# Design review: a minibinder against a Pyrobaculum aerophilum CRISPR-associated protein

The target is a CRISPR-associated protein from Pyrobaculum aerophilum, possibly a single domain of it.

Target sequence: MIQKEDVVSRAAAVARIAVNVEMAYDVIDELARMPEKYPELFARLSRLISKVARDVDKIINEKRLDAESDKILKNAYKRLSAWPKLLEDLFAELESKDEATRANMIRKFAALAVAPDTLTNKLNKILQG

Starting binder sequence: QGAFFIINGDKIKIYFFESDFGFEEYEIDKDEEDLEKAFEKVLDKHLKELDEEGEFTEEELEELRKEKLKNFKEFLKEEEELEEQ

Modelled complex:
Amino acid sequence: MIQKEDVVSRAAAVARIAVNVEMAYDVIDELARMPEKYPELFARLSRLISKVARDVDKIINEKRLDAESDKILKNAYKRLSAWPKLLEDLFAELESKDEATRANMIRKFAALAVAPDTLTNKLNKILQG
Amino acid sequence: QGAFFIINGDKIKIYFFESDFGFEEYEIDKDEEDLEKAFEKVLDKHLKELDEEGEFTEEELEELRKEKLKNFKEFLKEEEELEEQ
Repeated sequence: MIQKEDVVSRAAAVARIAVNVEMAYDVIDELARMPEKYPELFARLSRLISKVARDVDKIINEKRLDAESDKILKNAYKRLSAWPKLLEDLFAELESKDEATRANMIRKFAALAVAPDTLTNKLNKILQG
Repeated sequence: QGAFFIINGDKIKIYFFESDFGFEEYEIDKDEEDLEKAFEKVLDKHLKELDEEGEFTEEELEELRKEKLKNFKEFLKEEEELEEQ
């Protein structure tokens, strides 16, 4: 039997999601502390969330989920996938503001973008059970 | 969790952040005669979608409604104050 390629395990995808979610929250925390770094941090945040979305999509495409779990992850994928557009729109709006207004808007965004980390918990629950 | 608002031309862009790095995006026309009513229509659509997802109880949805409406009223007040400067 010739093994042509290894299939990325579900466990590896979940582990990558957990790491990238943690890193995304670190970026959001840095945005709150150092809003002047927003061009670099928005780009980094967009990349991290896109990686999470791709790994969520891989789990969905394995077709091993019950109907409720499948719906939950598809909704999560839809929302994660919208972040590049959100950050692009916010970036454009921020470029039109003076420095003080921009910093205040970035701090408000960062405070609201921090959500309870339920994606990793949902993934662990869905995949173990 | 919350709501974030951006003025973009003649639109107010509305982002609801609920869970999982997720958000829902909506917009209303900034020139609407009754901005609070326009926002309430968008908010009701958002809450209906959350209800269909099953993650929130009826009581939690009502609390989300109150909080989001408060956030929007605060946004409108802040924008009015900036225009008066």

Every structure and outcome here comes from prediction, and none has been measured.

1. The binder's G2I changes a loop glycine that grazes target L112, and E25Y replaces a strand glutamate lying near the like-charged target D89. The design ranks worse than its parent, the starting sequence. I2 packs against L112, while Y25 finds no steady partner and binder D20 stops packing on target T118. Added nonpolar contact and the removal of a likely repulsion are not enough, so both changes are dropped.

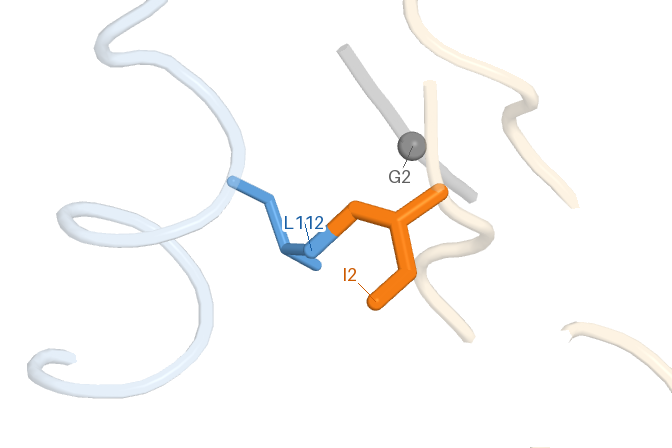
G2I beside target L112, with the old side chain in gray, the new one in orange and target residues in blue. These views use one predicted model apiece and draw its polar contacts as dashes; the discussion ignores those that don't recur across predictions.

2. F4W enlarges a binder side chain resting on target L90, F109 and L112. D20M replaces an aspartate that hydrogen-bonds to target T118 and the L119 backbone and forms a salt bridge with K122. By the score, the pair is inferior. W4 additionally reaches M105 and K108, but M20 leaves its old partners for target Y25 and the W83 backbone. Losing the aspartate's polar network may outweigh the larger ring's gains.

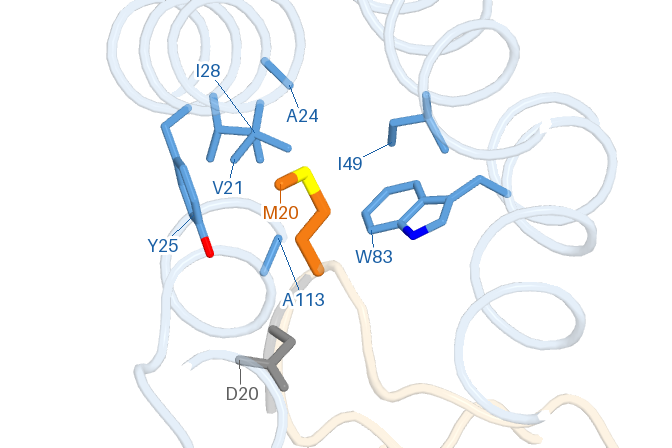
D20M, with the old binder laid onto the new pose, near target Y25, I28 and W83.

3. F4I removes the ring at the same binder position, and F23Y adds a hydroxyl to a loop ring lying on target A82, W83 and L86. This design ranks lower. I4 loses L90, while Y23 hydrogen-bonds to the A82 backbone but loses W83. The new bond may not repay the reduced hydrophobic packing.

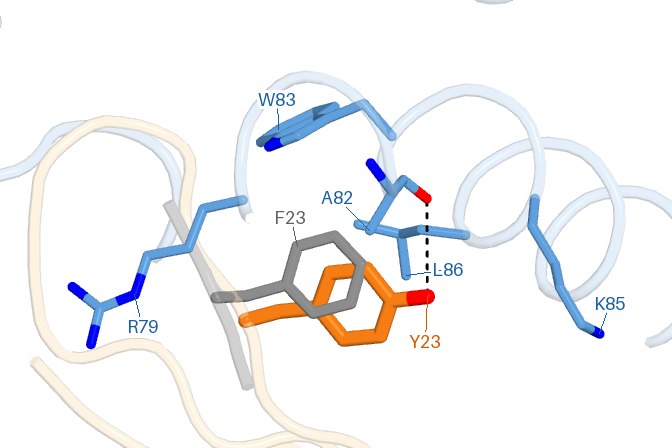
F23Y near target A82, W83 and L86.

4. E24Q neutralizes a binder glutamate paired with target R79, and L82E replaces a helix leucine with no steady target contact. The result ranks better and becomes the parent. Neither new side chain holds a target contact, but elsewhere binder N8 gains a hydrogen bond and K13 a salt bridge, both with target E93. The bridge from position 24 appears dispensable, though neither change can be credited alone.

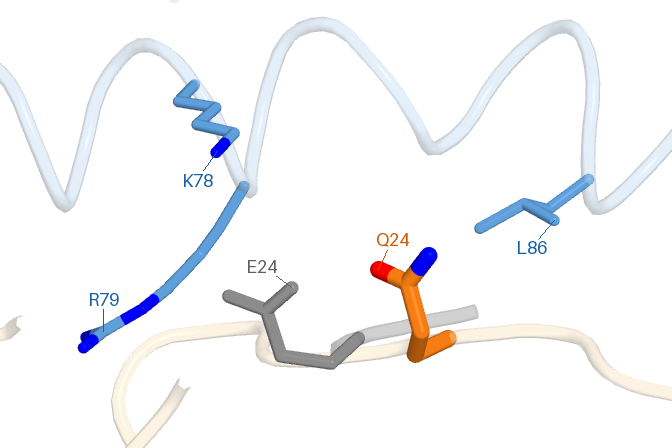
E24Q near target K78, R79 and L86.

5. I6F puts a ring where the binder's isoleucine meets target E93 and M105, and E25D shortens the acid near target D89. The design ranks worse than the new parent. F6 adds L90 to its contacts and D25 has none, while binder E55 loses a salt bridge to target R79. The ring may disturb the fit nearby, although the shorter acid could equally be responsible.

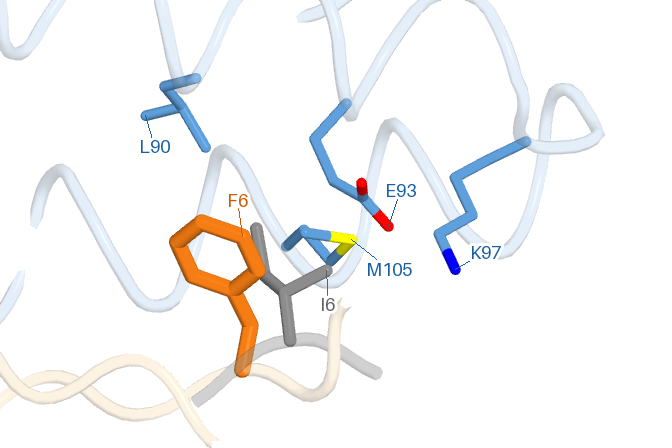
I6F among target L90, E93, K97 and M105.

6. F4Y and F23Y add hydroxyls to two binder rings, the first now on target L90, M105 and K108, the second on W83 and L86. The outcome is inferior by the score. Y4 trades M105 for F109 and L112, and Y23 hydrogen-bonds to the backbone at A82 and L86. The E55 bridge to target R79 again disappears. Partly burying hydroxyls on these greasy surfaces may cost more than it returns.

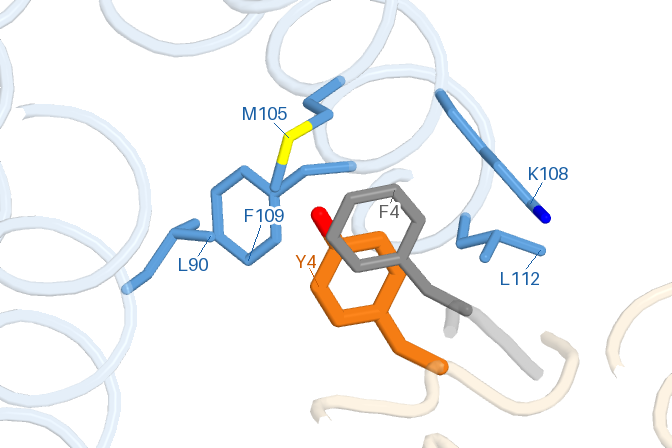
F4Y among target L90, M105, K108, F109 and L112.

7. Q24M in a binder strand and K37E in its first helix replace two residues without steady target contacts. This design ranks higher, and both changes carry forward. M24 only brushes target L86, and E37 makes no steady contact. Elsewhere, binder F23 reaches target F109, E25 packs against D89, and E53 gains a backbone hydrogen bond with N75. The benefit seems indirect, perhaps a small adjustment in how the binder sits.

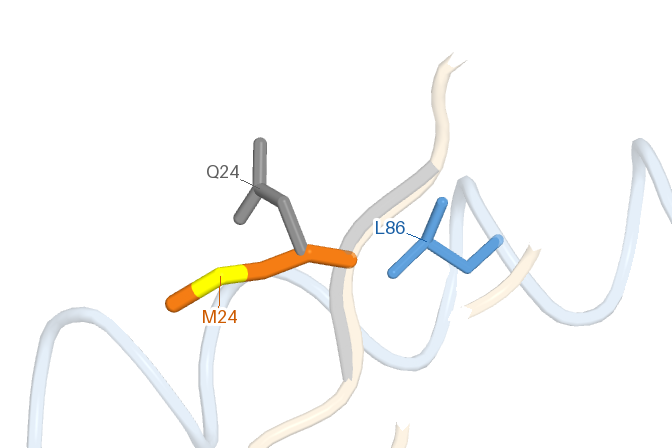
Q24M beside target L86.

8. I6L moves the branch point of the binder side chain on target E93 and M105, while E18M replaces a loop glutamate that grazes target A115. The design ranks far worse. Both new residues make only glancing contacts, and hydrogen bonds from the binder's I7 backbone to target K97 and from N8 to E93 are lost. Isoleucine's beta branching suits strands and may help hold this one in place.

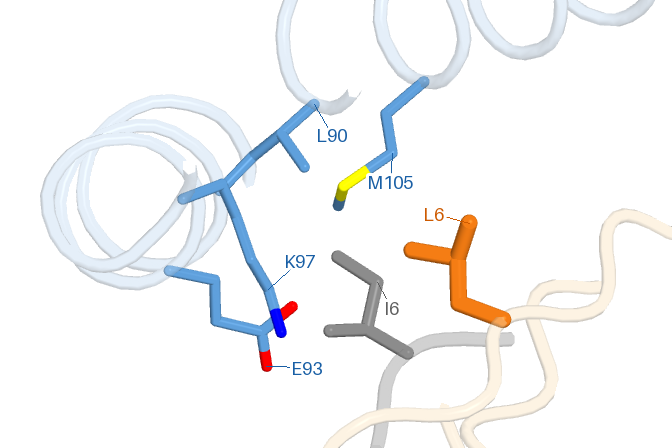
I6L near target L90, E93, K97 and M105.

9. F23P replaces the binder ring on target W83, L86 and F109, and M24Q restores glutamine where methionine brushes L86. By the score, this is far inferior. P23 keeps W83 and L86 but not F109, and Q24 packs on R79. Binder D20 loses its hydrogen bonds to the target backbone at T118 and L119, suggesting that the changes together rearrange the loop.

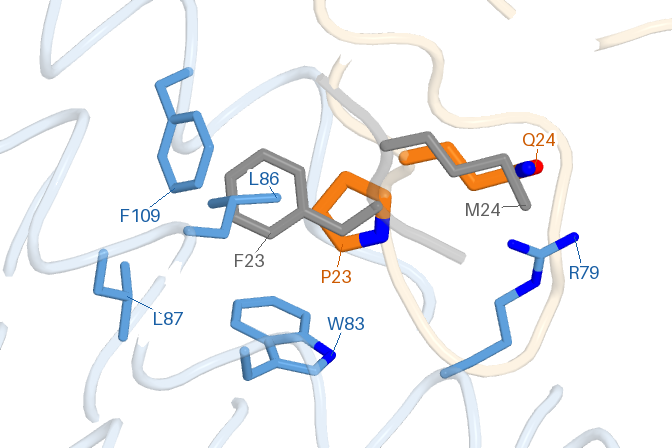
F23P and M24Q near target R79, W83, L86 and F109.

10. Q1N shortens the binder's first residue, which lightly touches target L112, A115 and P116, and F23P again replaces the ring on W83, L86 and F109. The pair ranks lower. The pose shifts, N1 has no steady contact, and P23 again misses F109. Binder I7 and N8 lose their hydrogen bonds to target K97 and E93, so the shift may loosen the first strand.

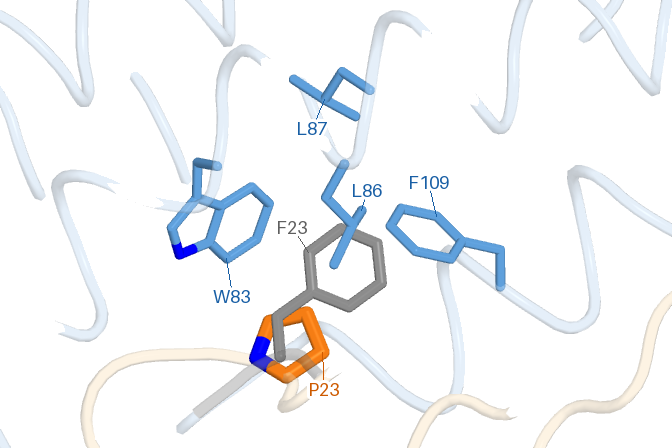
F23P near target W83, L86, L87 and F109.

11. F23M swaps that same binder ring for a flexible chain, and M24L puts a branched residue in place of the methionine near target L86. The design ranks far worse than the parent. M23 retains W83 and L86 without F109, and L24 lies against R79. Binder E55 loses its polar links to target N75 and R79. Keeping both positions hydrophobic is apparently insufficient, so shape probably matters.

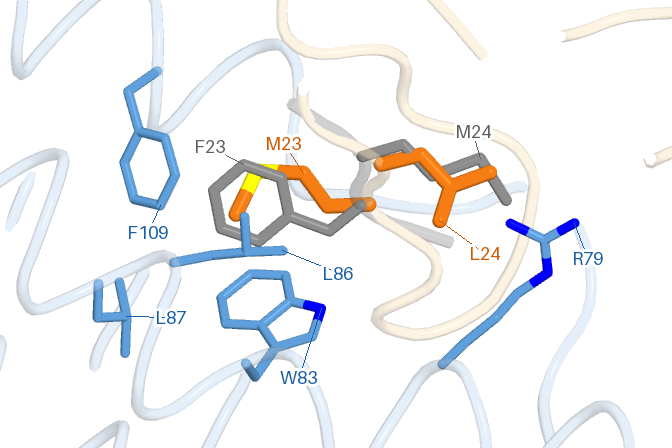
F23M and M24L near target R79, W83, L86 and F109.

12. F4L shrinks the binder side chain on target M105, K108 and L112, while F23P replaces the ring on W83, L86 and F109. This combination is superior by the score and becomes the parent. L4 packs on K108 and F109, and P23 keeps W83 and L86. Binder A3 gains a backbone hydrogen bond with target K108, and Y15 packs on L86. Since F23P accompanies losses in designs 9 and 10, its value seems to depend on context. Leucine may let the strand settle closer, but F4L is never tested alone.

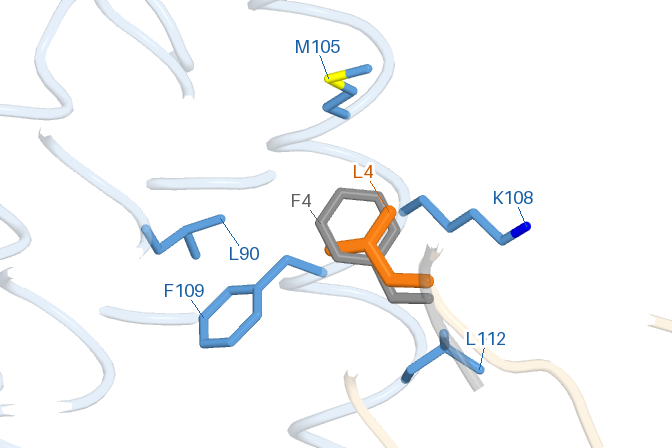
F4L among target L90, M105, K108, F109 and L112.

13. I6Y enlarges the binder residue on target M105, and E49A removes a helix glutamate bridging target K78 and R79. The result ranks far lower. Y6 moves to L90 and E93, and A49 has no steady partner. The I7 backbone bond to target K97 and the K13 bridge to E93 also go. Either a displaced strand or the lost charge pairing could explain the drop.

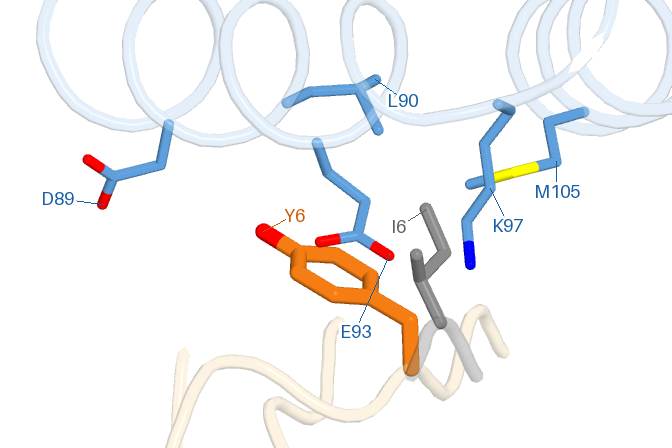
I6Y near target L90, E93, K97 and M105.

14. G22Q adds a side chain to a binder loop glycine skimming target R79 and W83. E52R reverses the charge of a helix residue that has a backbone hydrogen bond with target K71. The design is far inferior by the score. Q22 packs on R79, while R52 loses the K71 bond and sits near the positive K78. Repulsion is a plausible cause, and the loop may also need glycine's flexibility.

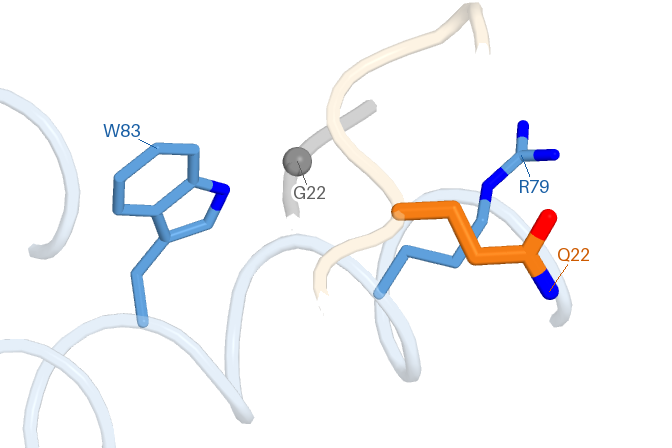
G22Q beside target R79 and W83.

15. L4V shortens the binder leucine on target K108 and F109, and E53A removes a glutamate that packs on target N75 and pairs with R79. Together they rank far worse. V4 only grazes L86 and L112, A53 holds no contact, and the backbone bonds of binder A3 and I7 vanish. Valine is probably too short for this site, and losing the salt bridge may add to the cost.

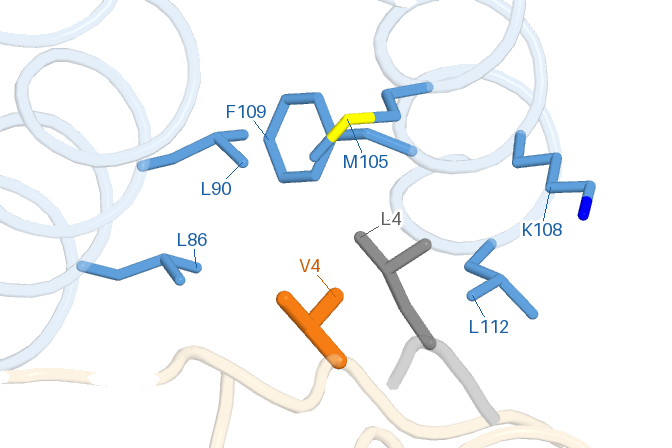
L4V near target L86, K108, F109 and L112.

16. K13R alters the binder lysine paired with target E93. F21Y adds a hydroxyl to the loop ring that now sits among target A76, R79, L119 and K122, with a backbone hydrogen bond to W83. The design ranks far lower. The pose shifts and R13 pairs with D89 instead. Y21 keeps its contacts and adds a hydrogen bond to K122, but binder A3 and I7 lose their backbone bonds. Slippage of the first strand may outweigh the local gain.

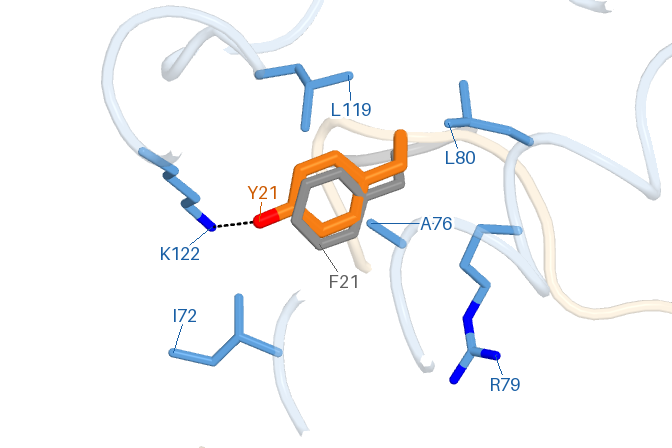
F21Y among target A76, R79, L119 and K122.

17. G2L enlarges the binder glycine grazing target L112, and F21V shrinks the ring among A76, R79, L119 and K122. Far inferior by the score, this pair is dropped. L2 still only grazes L112, and V21 no longer reaches K122. Binder A3 and L4 both lose target K108. Valine may underfill the site, while leucine may restrict the backbone just ahead of the first strand.

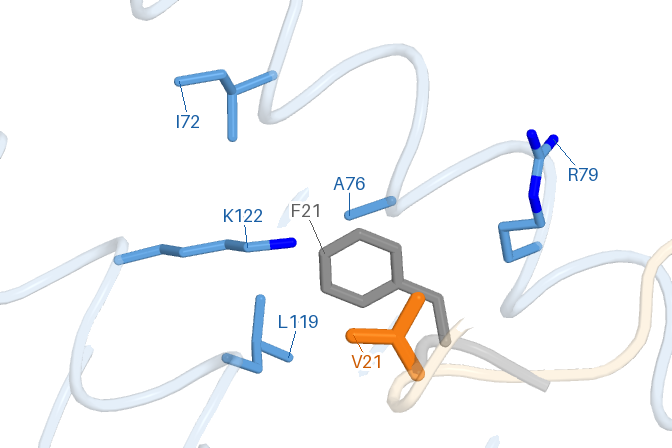
F21V among target A76, R79, L119 and K122.

18. I6L replaces the binder isoleucine on target M105, and F21E puts an acid in place of the ring among A76, R79, L119 and K122. The design ranks far worse. E21 keeps those contacts and forms salt bridges with R79 and K122, but L6 leaves M105 for D89, L90 and E93, and the A3 and I7 backbone bonds are lost. The new bridges may not compensate for a displaced strand and a partly buried charge.

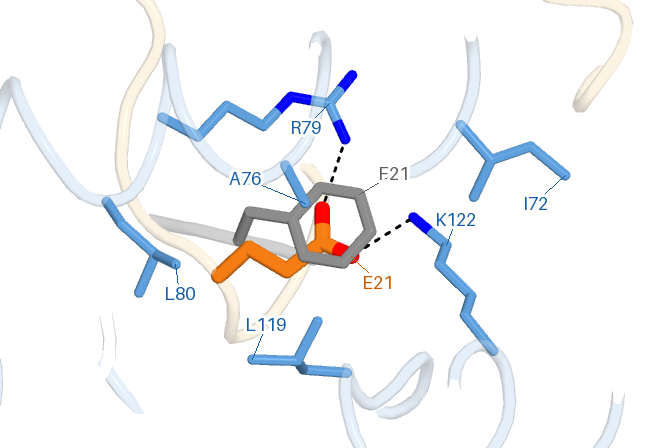
F21E among target A76, R79, L119 and K122.

Design 12 is the best overall. It ranks far better than the start, and its interface is predicted with confidence. Its net changes are F4L, F23P, E24M, K37E and L82E.

Final binder sequence: QGALFIINGDKIKIYFFESDFGPMEYEIDKDEEDLEEAFEKVLDKHLKELDEEGEFTEEELEELRKEKLKNFKEFLKEEEEEEEQ

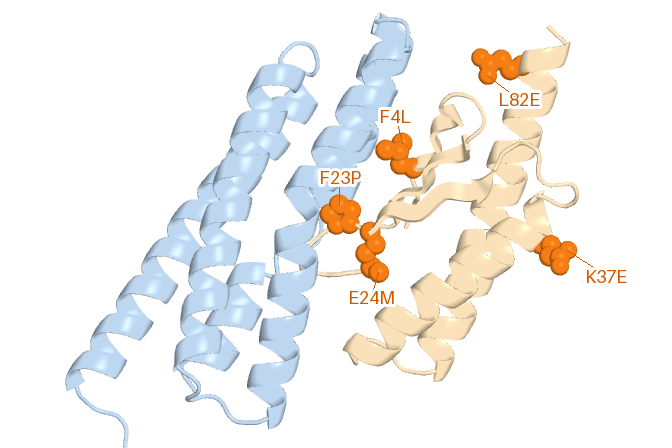
The final complex, with the target in pale blue, the binder in pale orange and side chains that differ from the start as orange spheres.

The predictions favor a binder whose first strand lies closely along the target's helical face, with L4 on target K108 and F109, I6 on M105, and backbone hydrogen bonds from A3 to K108 and from I7 to K97. Losing these bonds accompanies many of the largest drops. Position 4 appears to suit a medium-sized aliphatic chain, and every design that replaces I6 ranks lower. Alongside, binder K13 and Y15 make polar contacts with target E93, while Y15 and F17 cover the hydrophobic surface of L86, L90, F109 and L112.

In the loop, the predictions favor an acid at binder position 20 for target K122, phenylalanine at 21 against A76 and L119, and glycine at 22. Proline at 23, on target W83 and L86, comes out ahead only together with L4, and M24 beside it ends up on R79. The binder's E49, E52, E53 and E55 complement the target's basic K71, K78, R79 and K122.

The predictions argue against removing or reversing those charges, enlarging G2, placing a ring at position 6, or putting tyrosine at 4, 21 or 23. A new hydrogen bond or salt bridge often fails to help when established contacts slip. Because the changes all come in pairs, these preferences for individual positions remain inferences.